The starting design was a 66-residue helical minibinder directed at the UPF0102 protein BWX88_01306 from Planctomycetota. Nothing was measured in the laboratory: both the structures and the effect of each mutation were computed.

Target sequence: MWPFRPRSASSRGAAPDGGPPGDQAGQRGRHGEQLARSFLRQLGLKVLAANYRCPAGEVDLIALDASTHKTLDCDTLVFVEVKTRSPGQLTSPESAVDDAKRNQMRKVARYYQSARSAHDLAVRFDVIAIVLDPAGQAEIKHIPGAF

Starting design: QKQKPLTPKEMRTVYRKMVKFQLARKQAKAQKSGKARKAYKKARKELRKILKKYGRLWMLEEMEAL

Folding the sequences together gives this model.
């Protein structure tokens, strides 16, 4: 019996040995995802899902880009990895996604297309990297088609 | 530091050029044909021009590093 977004199994037992379960990191992640959604909407994309989970894995955001119809003769489903960092956190490069995550996202995309009967749409994988400074300013780097 | 904010219209224009570039790049890698290579070089040149106009050439470097 799983509620959607099961919150009980992992949060119930997680805290004692790891310290607070990413209290600031979790808040930056949620804030970063909200910024990424707003940014995608400013580009004219429609956000279809956030924190999408299926048997094949997880994807942070799924969006629709209808502007590709002119170049591809179809809309594009965009699967997005959102990376949120604090200043001074080492990343190199900030847009990189390891091979295991890339393969997971490809499997999720195939599952999503099958579940929605959307095999006639193009698929693209994007990365949005966000650096949040302590003053609340955000820098957003968007790499469409990162893999 | 060197970047000025883009208007939403400018953001969408840059975004579309980046998407076109990545599509052409992937096709050139997959097809290895003269036509695909020419389309890639054209898309790259156009993207570089608009990124330079807006002081964002570093985005092209990042995309090519991936």
């Amino acid at each position: 019996m799983w509620p959607f977004r099961p919150r009980s199994a992992s949060s119930r037992g997680a805290a004692p040995d790891g310290g607070p379960p990413g209290d600031q990191a979790g808040q930056r992640g949620r804030h970063g995802e909200q910024l990424a959604r707003s940014f995608l909407r400013q580009l004219g994309l429609k956000v279809l899902a956030a924190n999408y989970r299926c048997p094949a894995g997880e994807v942070d955001l799924i969006a629709l880009d209808a502007s590709t119809h002119k170049t591809l003769d179809c809309d594009t489903l965009v699967f997005v990895e959102v990376k949120t960092r604090s200043p001074g956190q080492l990343t190199s490069p900030e847009s990189a996604v390891d091979d295991a995550k890339r393969n997971q996202m490809r499997k999720v995309a195939r599952y999503y297309q099958s579940a929605r009967s959307a095999h006639d749409l193009a698929v693209r994988f994007d990365v949005i990297a966000i650096v949040l400074d302590p003053a609340g300013q955000a820098e957003i780097k968007h790499i469409p088609g990162a893999f | 530091q060197k970047q000025k904010p883009l208007t939403p219209k400018e953001m969408r224009t840059v975004y579309r050029k980046m998407v076109k570039f990545q599509l052409a790049r992937k096709q050139a890698k997959a097809q290895k044909s003269g036509k695909a290579r020419k389309a890639y070089k054209k898309a790259r040149k156009e993207l570089r021009k608009i990124l330079k106009k807006y002081g964002r050439l570093w985005m092209l470097e990042e995309m090519e590093a991936l």

The binder met the target through its first helix and the end of its third. On helix 1, M11 and R12 lay against a target helix bearing F39, Q42 and L43. Binder Y15 packed among target L43, L45, H142 and P144 and hydrogen-bonded to target D65 and R124, while M18, V19, Q22 and K26 followed the target's C-terminal segment. At the binder's other end, E62, M63 and L66 covered target S95, K141, I143 and A146. Each step mutated the best design so far, called the parent.

## Step 1: M18Q/L23V

In helix 1, M18 packed on target P144 and L23 on target L72. Replacing them with glutamine and valine left predicted affinity about level, and the starting design remained the parent. Both contacts survived, and Q18 added a hydrogen bond to the backbone of target H142, without evident net benefit.

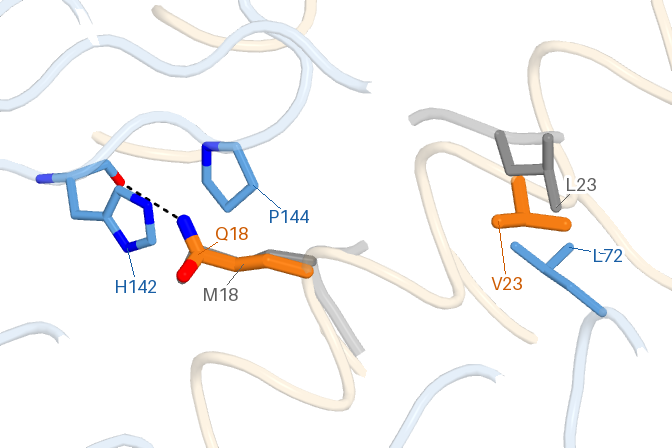
M18Q/L23V beside target L72, H142 and P144, with old side chains in gray, new ones in orange and target residues in blue. Dashes in these pictures mark polar contacts in a single prediction; the text follows the consensus of the predictions, so the two can differ.

## Step 2: E62R/L66I

E62, in helix 3, formed a salt bridge with target K141 and a hydrogen bond with target S95; the terminal L66 touched target S95, I143 and A146. With arginine and isoleucine there, predicted affinity fell. R62 put a positive charge near the target lysine, and I66 reached only target A146, so repulsion and poorer packing may both have contributed.

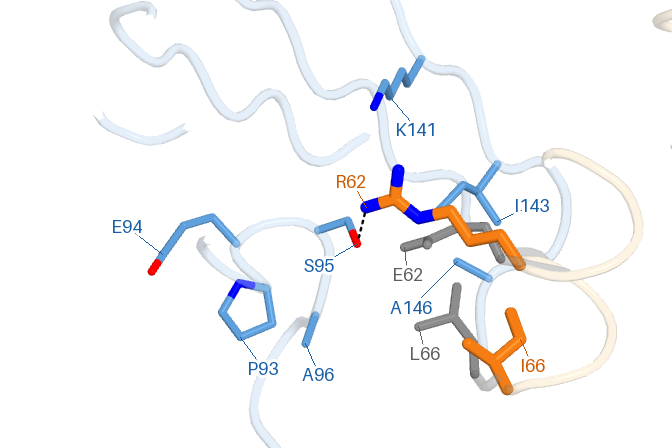
E62R/L66I near target S95, K141, I143 and A146.

## Step 3: Y15F/K26H

Y15F removed the hydroxyl that bonded to target D65 and R124, while K26H replaced a helix 1 lysine bonded to the backbone of target F147. Predicted affinity fell sharply, and the binder could not be placed reliably. Phenylalanine cannot satisfy those charged partners, a plausible cause, though K26H may share responsibility.

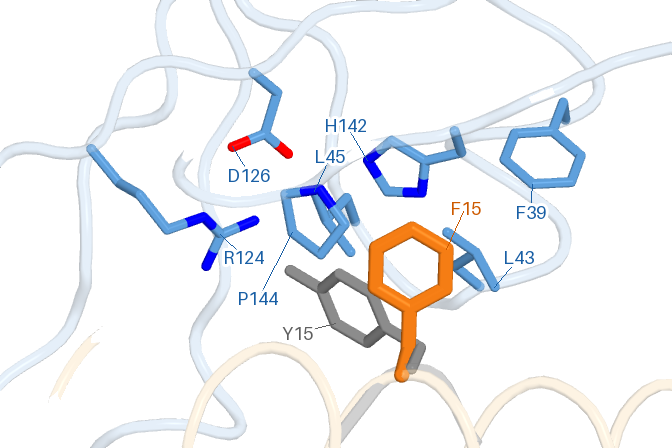
Y15F laid onto the parent's pose, among target L43, L45, R124 and H142.

## Step 4: Q22N/L66F

This step shortened Q22, which bonded from helix 1 to the backbone of target P144 and G145, and enlarged L66, which lay on target S95, I143 and A146. The pair lowered predicted affinity. N22 kept its hydrogen bonds, but F66 lost target S95 and binder L23 left target L72. The shorter amide may have held the helix in a less favorable position.

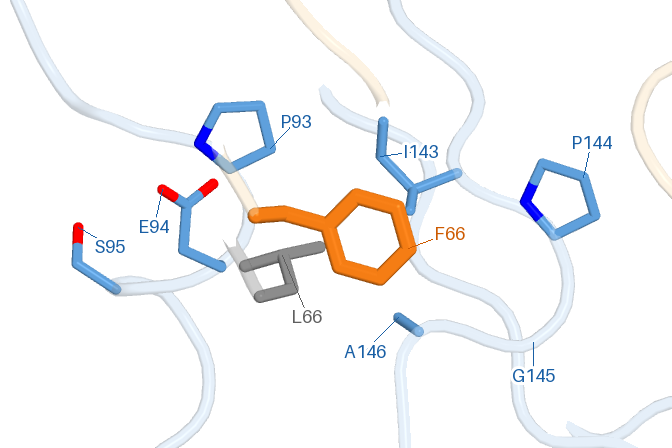
L66F near target S95, I143 and A146.

## Step 5: M18Q/W58D

M18, resting on target P144, again became glutamine, while W58 in helix 3, which only grazed target K141, became aspartate. Predicted affinity rose, and this variant became the parent.

Q18 again bonded to the backbone of target H142, whereas D58 had no lasting partner. The target's N-terminal tail now met binder M11 and E62, although binder R12 and Q22 each gave up a backbone hydrogen bond. An acid may suit the surroundings of target K141, but neither mutation was tested alone.

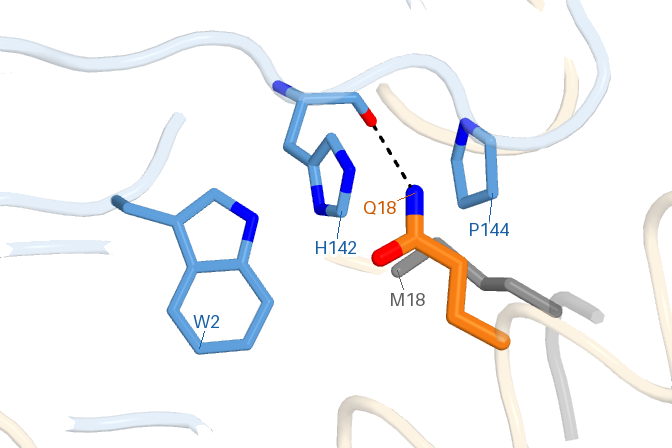
M18Q with target W2, H142 and P144.

## Step 6: P5A/K26M

P5, in the binder's opening loop, had no regular contact, while K26 bonded to the backbone of target G145 and F147. Their replacement brought a fall in predicted affinity. Neither new residue engaged the target, and the bond from binder Q18 to target H142 disappeared. Methionine lacks the amino group that bonded to backbone oxygens, which probably mattered.

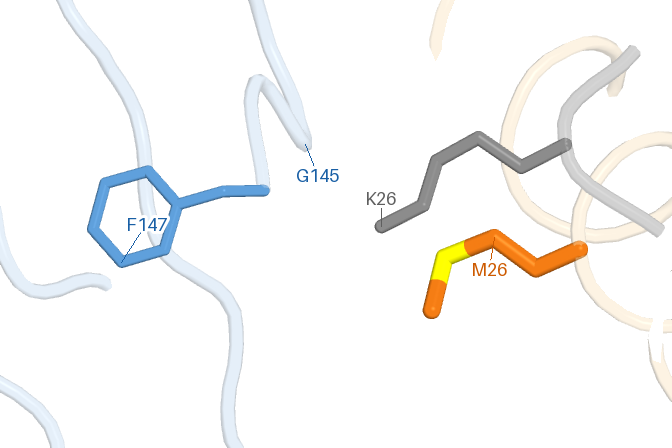
K26M beside target G145 and F147.

## Step 7: M11Y/K26Q

M11 now packed against target W2, F4, F39, Q42 and L43. It became tyrosine, and K26, bonded to the target's last residues, became glutamine. Predicted affinity dropped steeply. The binder shifted, Y11 retained only target F39, and Q26 found no steady partner. A rigid ring may fit poorly where flexible methionine had spread, although the lost lysine bonds offer a second explanation.

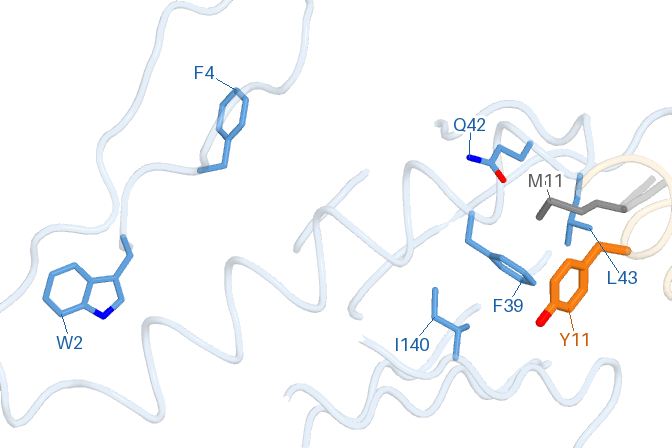
M11Y among target W2, F4, F39, Q42 and L43.

## Step 8: V19I/E62M

In this parent, V19 packed from helix 1 on target R124 and P144, and E62 touched only target M1. Introducing isoleucine and methionine reduced predicted affinity. I19 kept the same partners and M62 packed on target K141 and I143, but binder K26 lost its bond to target G145. The extra bulk at position 19 may have nudged the helix, though the contacts give no clear explanation.

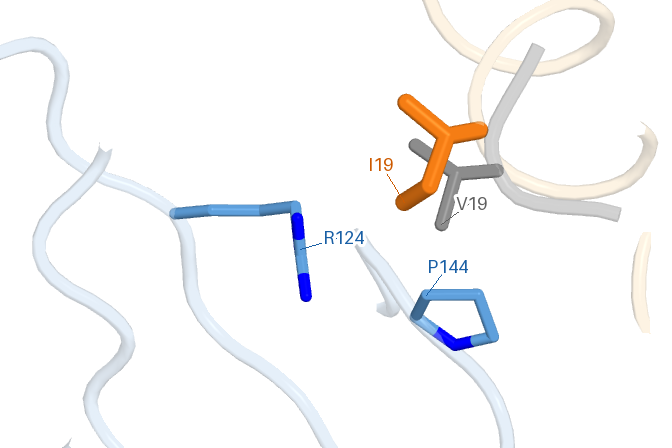
V19I against target R124 and P144.

## Step 9: K2F/Y15K

K2, in the opening loop, sat near the like-charged target R5, and Y15 still bonded to target D65 and R124. With phenylalanine and lysine in their places, predicted affinity fell a long way, and no dependable pose emerged. Lysine at position 15 would remove the ring's packing and bring a positive charge close to target R124, making it the likelier cause.

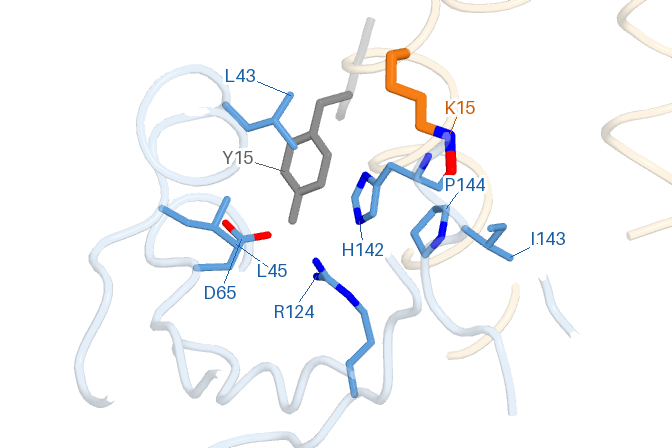
Y15K among target L43, L45, D65, R124 and H142.

## Step 10: K2H/Q18L

Histidine replaced K2 near target R5, and leucine replaced Q18, which bonded to target H142 and packed on target P144. Predicted affinity hardly moved, so the parent stood. H2 made no steady contact and L18 kept only the packing. Binder R12 and Q22 regained backbone hydrogen bonds, perhaps offsetting the one lost.

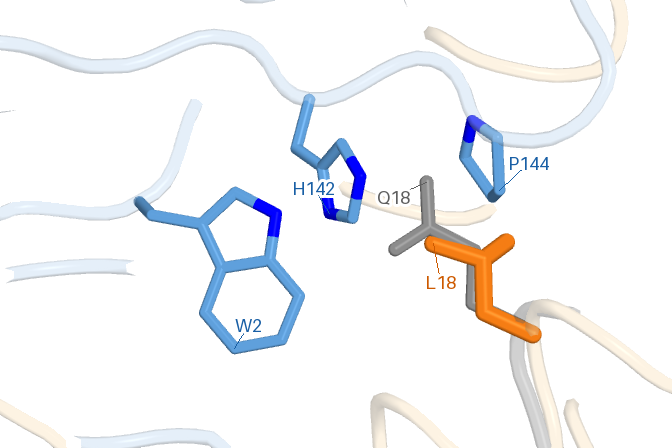
Q18L near target W2, H142 and P144.

## Step 11: P8Q/E62M

P8, early in helix 1, brushed target Q42, and E62 lay against target M1. Changing them to glutamine and methionine left predicted affinity much as it was. Q8 packed on target Q42 and bonded to its backbone, and M62 again met target K141 and I143. This tolerance of E62M points toward V19I as the trouble in step 8, unless P8Q compensated here.

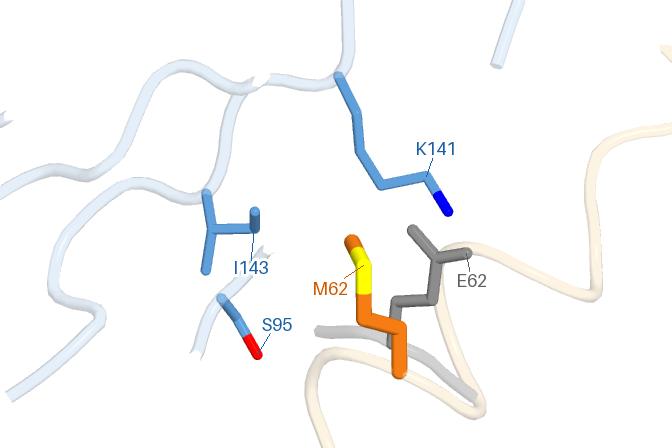
E62M near target S95, K141 and I143, with the old binder laid onto the new pose.

## Step 12: P8Y/K26I

P8, at the edge of target Q42, became tyrosine, and K26, bonded to target G145 and F147, became isoleucine. A large fall in predicted affinity followed. Y8 packed on target Q42, but I26 engaged nothing, and the binder shifted and lost contacts with target W2. Every replacement of K26 had accompanied a fall, suggesting a role for its long, charged side chain, though none was isolated.

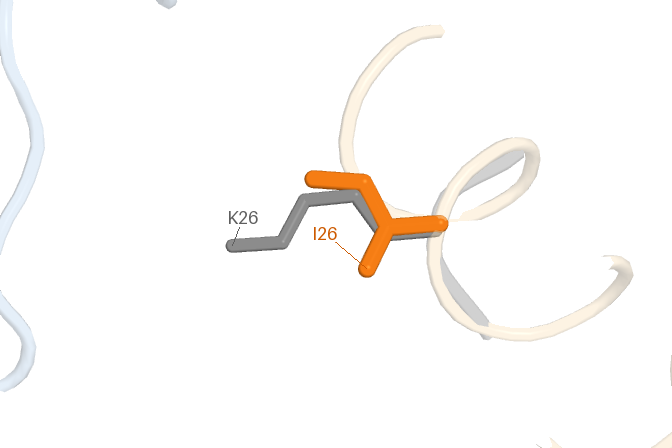
K26I with the old binder laid onto the new pose and no target residue close enough to be drawn.

## Step 13: L6M/M59W

L6 in the opening loop and M59 in helix 3 both packed on target W2. With methionine and tryptophan in their places, predicted affinity rose, and the variant became the new parent.

The pose shifted, and contacts with target W2 were lost. M6 had no steady partner, while W59 packed on target K141, which also formed salt bridges with binder D58 and E62. An indole can lie along a lysine's hydrocarbon stem and leave its charge free for acids, so this arrangement may explain the gain, although L6M could have contributed.

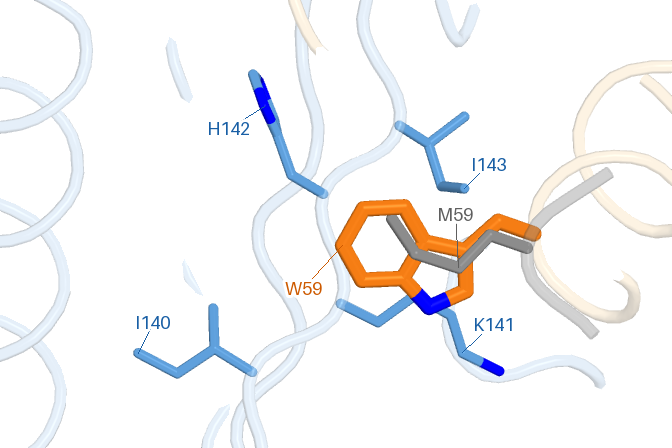
M59W beside target I140, K141, H142 and I143, with the old binder laid onto the new pose.

## Step 14: Q3P/L66F

Q3, in the opening loop, packed on target E139, and L66 on target S95 and A146. Proline and phenylalanine at these sites made little difference to predicted affinity, and the parent was retained. P3 lost its contact, while F66 additionally reached target R102 and I143. The ring evidently had room in this pose, but the broader packing brought no net gain.

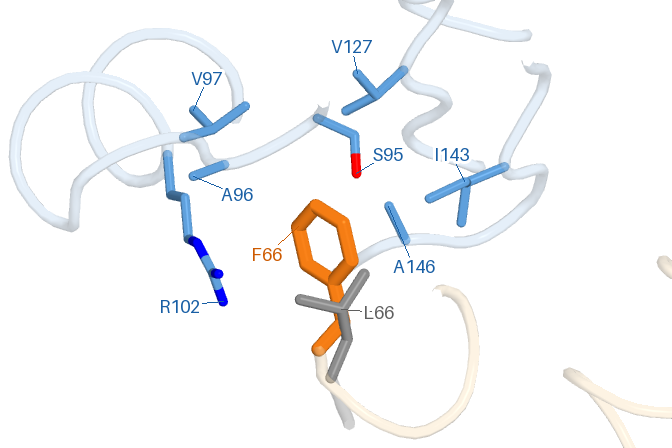
L66F among target S95, R102, I143 and A146.

## Step 15: L23E/R37E

Glutamate replaced both L23, which packed on target L72, and R37, which lay in helix 2 without a regular partner. Predicted affinity was essentially unchanged. E23 only skimmed target L72 and E37 stayed clear, suggesting that the leucine pairing contributed little.

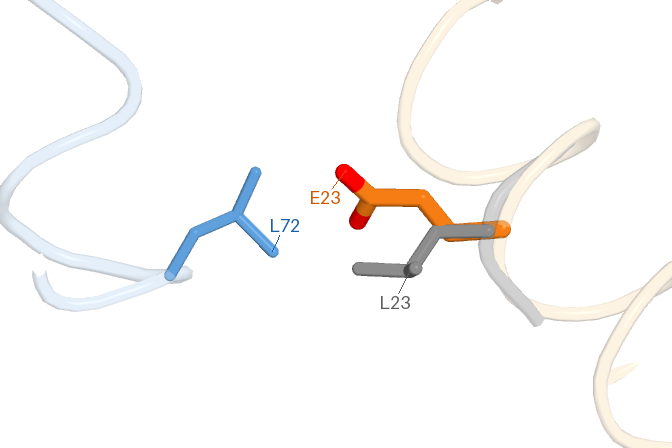
L23E next to target L72.

## Step 16: Q3M/E62D

Q3, on target E139, became methionine. E62, which paired with target K141 and hydrogen-bonded to target S95 and the backbone of target E94, was shortened to aspartate. Predicted affinity held steady. M3 kept its packing, and D62 lost the hydrogen bonds but preserved the salt bridge, implying that the charge pairing was enough here.

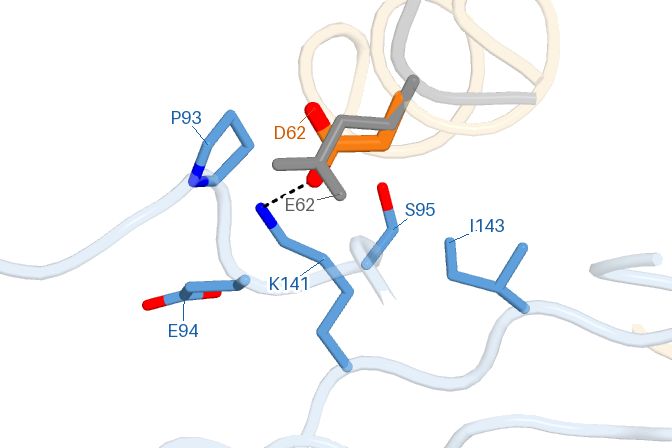
E62D near target E94, S95 and K141.

## Step 17: M11L/E62K

M11, packed on target F39, Q42 and L43, became leucine, and E62, paired with target K141, became lysine. This time predicted affinity declined. L11 lost target L43, and K62 made only glancing contacts. As in step 2, a positive residue facing target K141 was probably unfavorable, although the reduced packing at position 11 may also have counted.

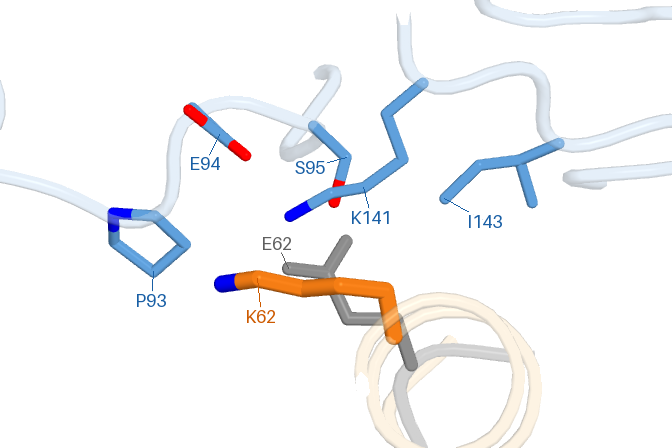
E62K near target E94, S95, K141 and I143.

## Step 18: L23E/L66F

Two earlier mutations were combined, replacing L23 on target L72 and L66 on target S95 and A146. Predicted affinity stayed near the parent's. E23 left the target, F66 again extended to target R102 and I143, and binder E62 lost its backbone bond to target S95. The repeated tolerance of L66F makes Q22N the likelier cause in step 4, though the parent differed.

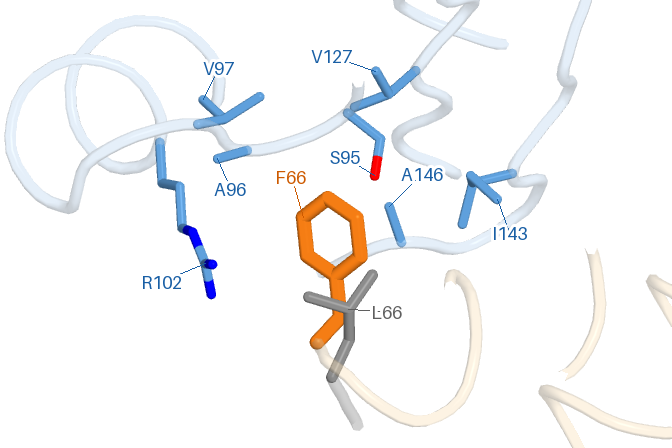
L66F with target S95, R102, I143 and A146.

## Step 19: P8L/D58P

P8 lightly touched target Q42, and D58 formed a salt bridge with target K141. Substituting leucine and proline produced no appreciable change in predicted affinity. L8 packed on target Q42, P58 had no steady contact, and binder M11 lost target L43. The salt bridge may have been dispensable because binder E62 also paired with that lysine.

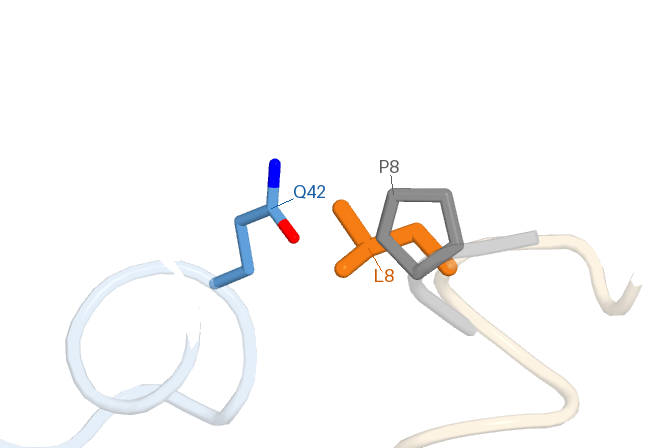
P8L beside target Q42.

## The final design

The best design came from step 13 and carried L6M/M18Q/W58D/M59W. Its predicted affinity exceeded that of the starting design, and its interface was modelled with confidence.

Final design: QKQKPMTPKEMRTVYRKQVKFQLARKQAKAQKSGKARKAYKKARKELRKILKKYGRLDWLEEMEAL

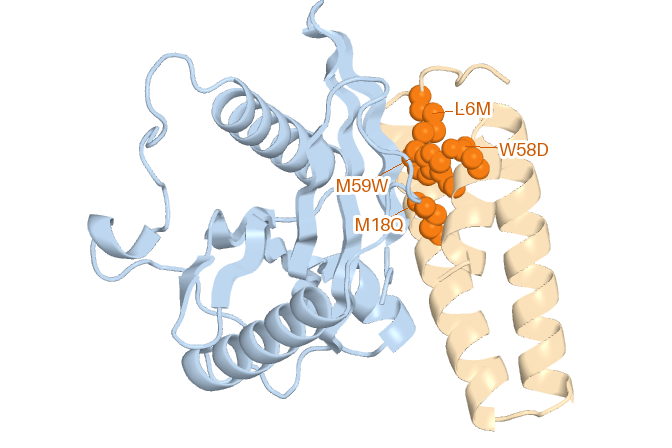
The whole final complex, with the target in pale blue, the binder in pale orange and side chains that differ from the start as orange spheres.

Because mutations came in pairs, the preferences of single positions remain inferences. On helix 1, the predictions favored tyrosine at position 15, with its ring against target L43, L45 and H142 and its hydroxyl bonded to target D65 and R124. Around it they favored flexible methionine at 11 on target F39 and L43, compact valine at 19 on target P144, and glutamine at 22 bonded to the target backbone; position 18 accepted polar or hydrophobic side chains. Lysine at 26 was worth keeping, even though it made no steady contact in the final model.

On helix 3, the predictions favored surrounding target K141 with tryptophan at 59 and an acid at 62, either glutamate or aspartate, followed by hydrophobic residues at 63 and 66 for target I143 and A146. Extra contacts from positions 8 and 66 brought no predicted gain. The changes to avoid were replacing binder Y15 or K26, enlarging the side chains at 11 or 19, and setting a positive charge at 62 against target K141.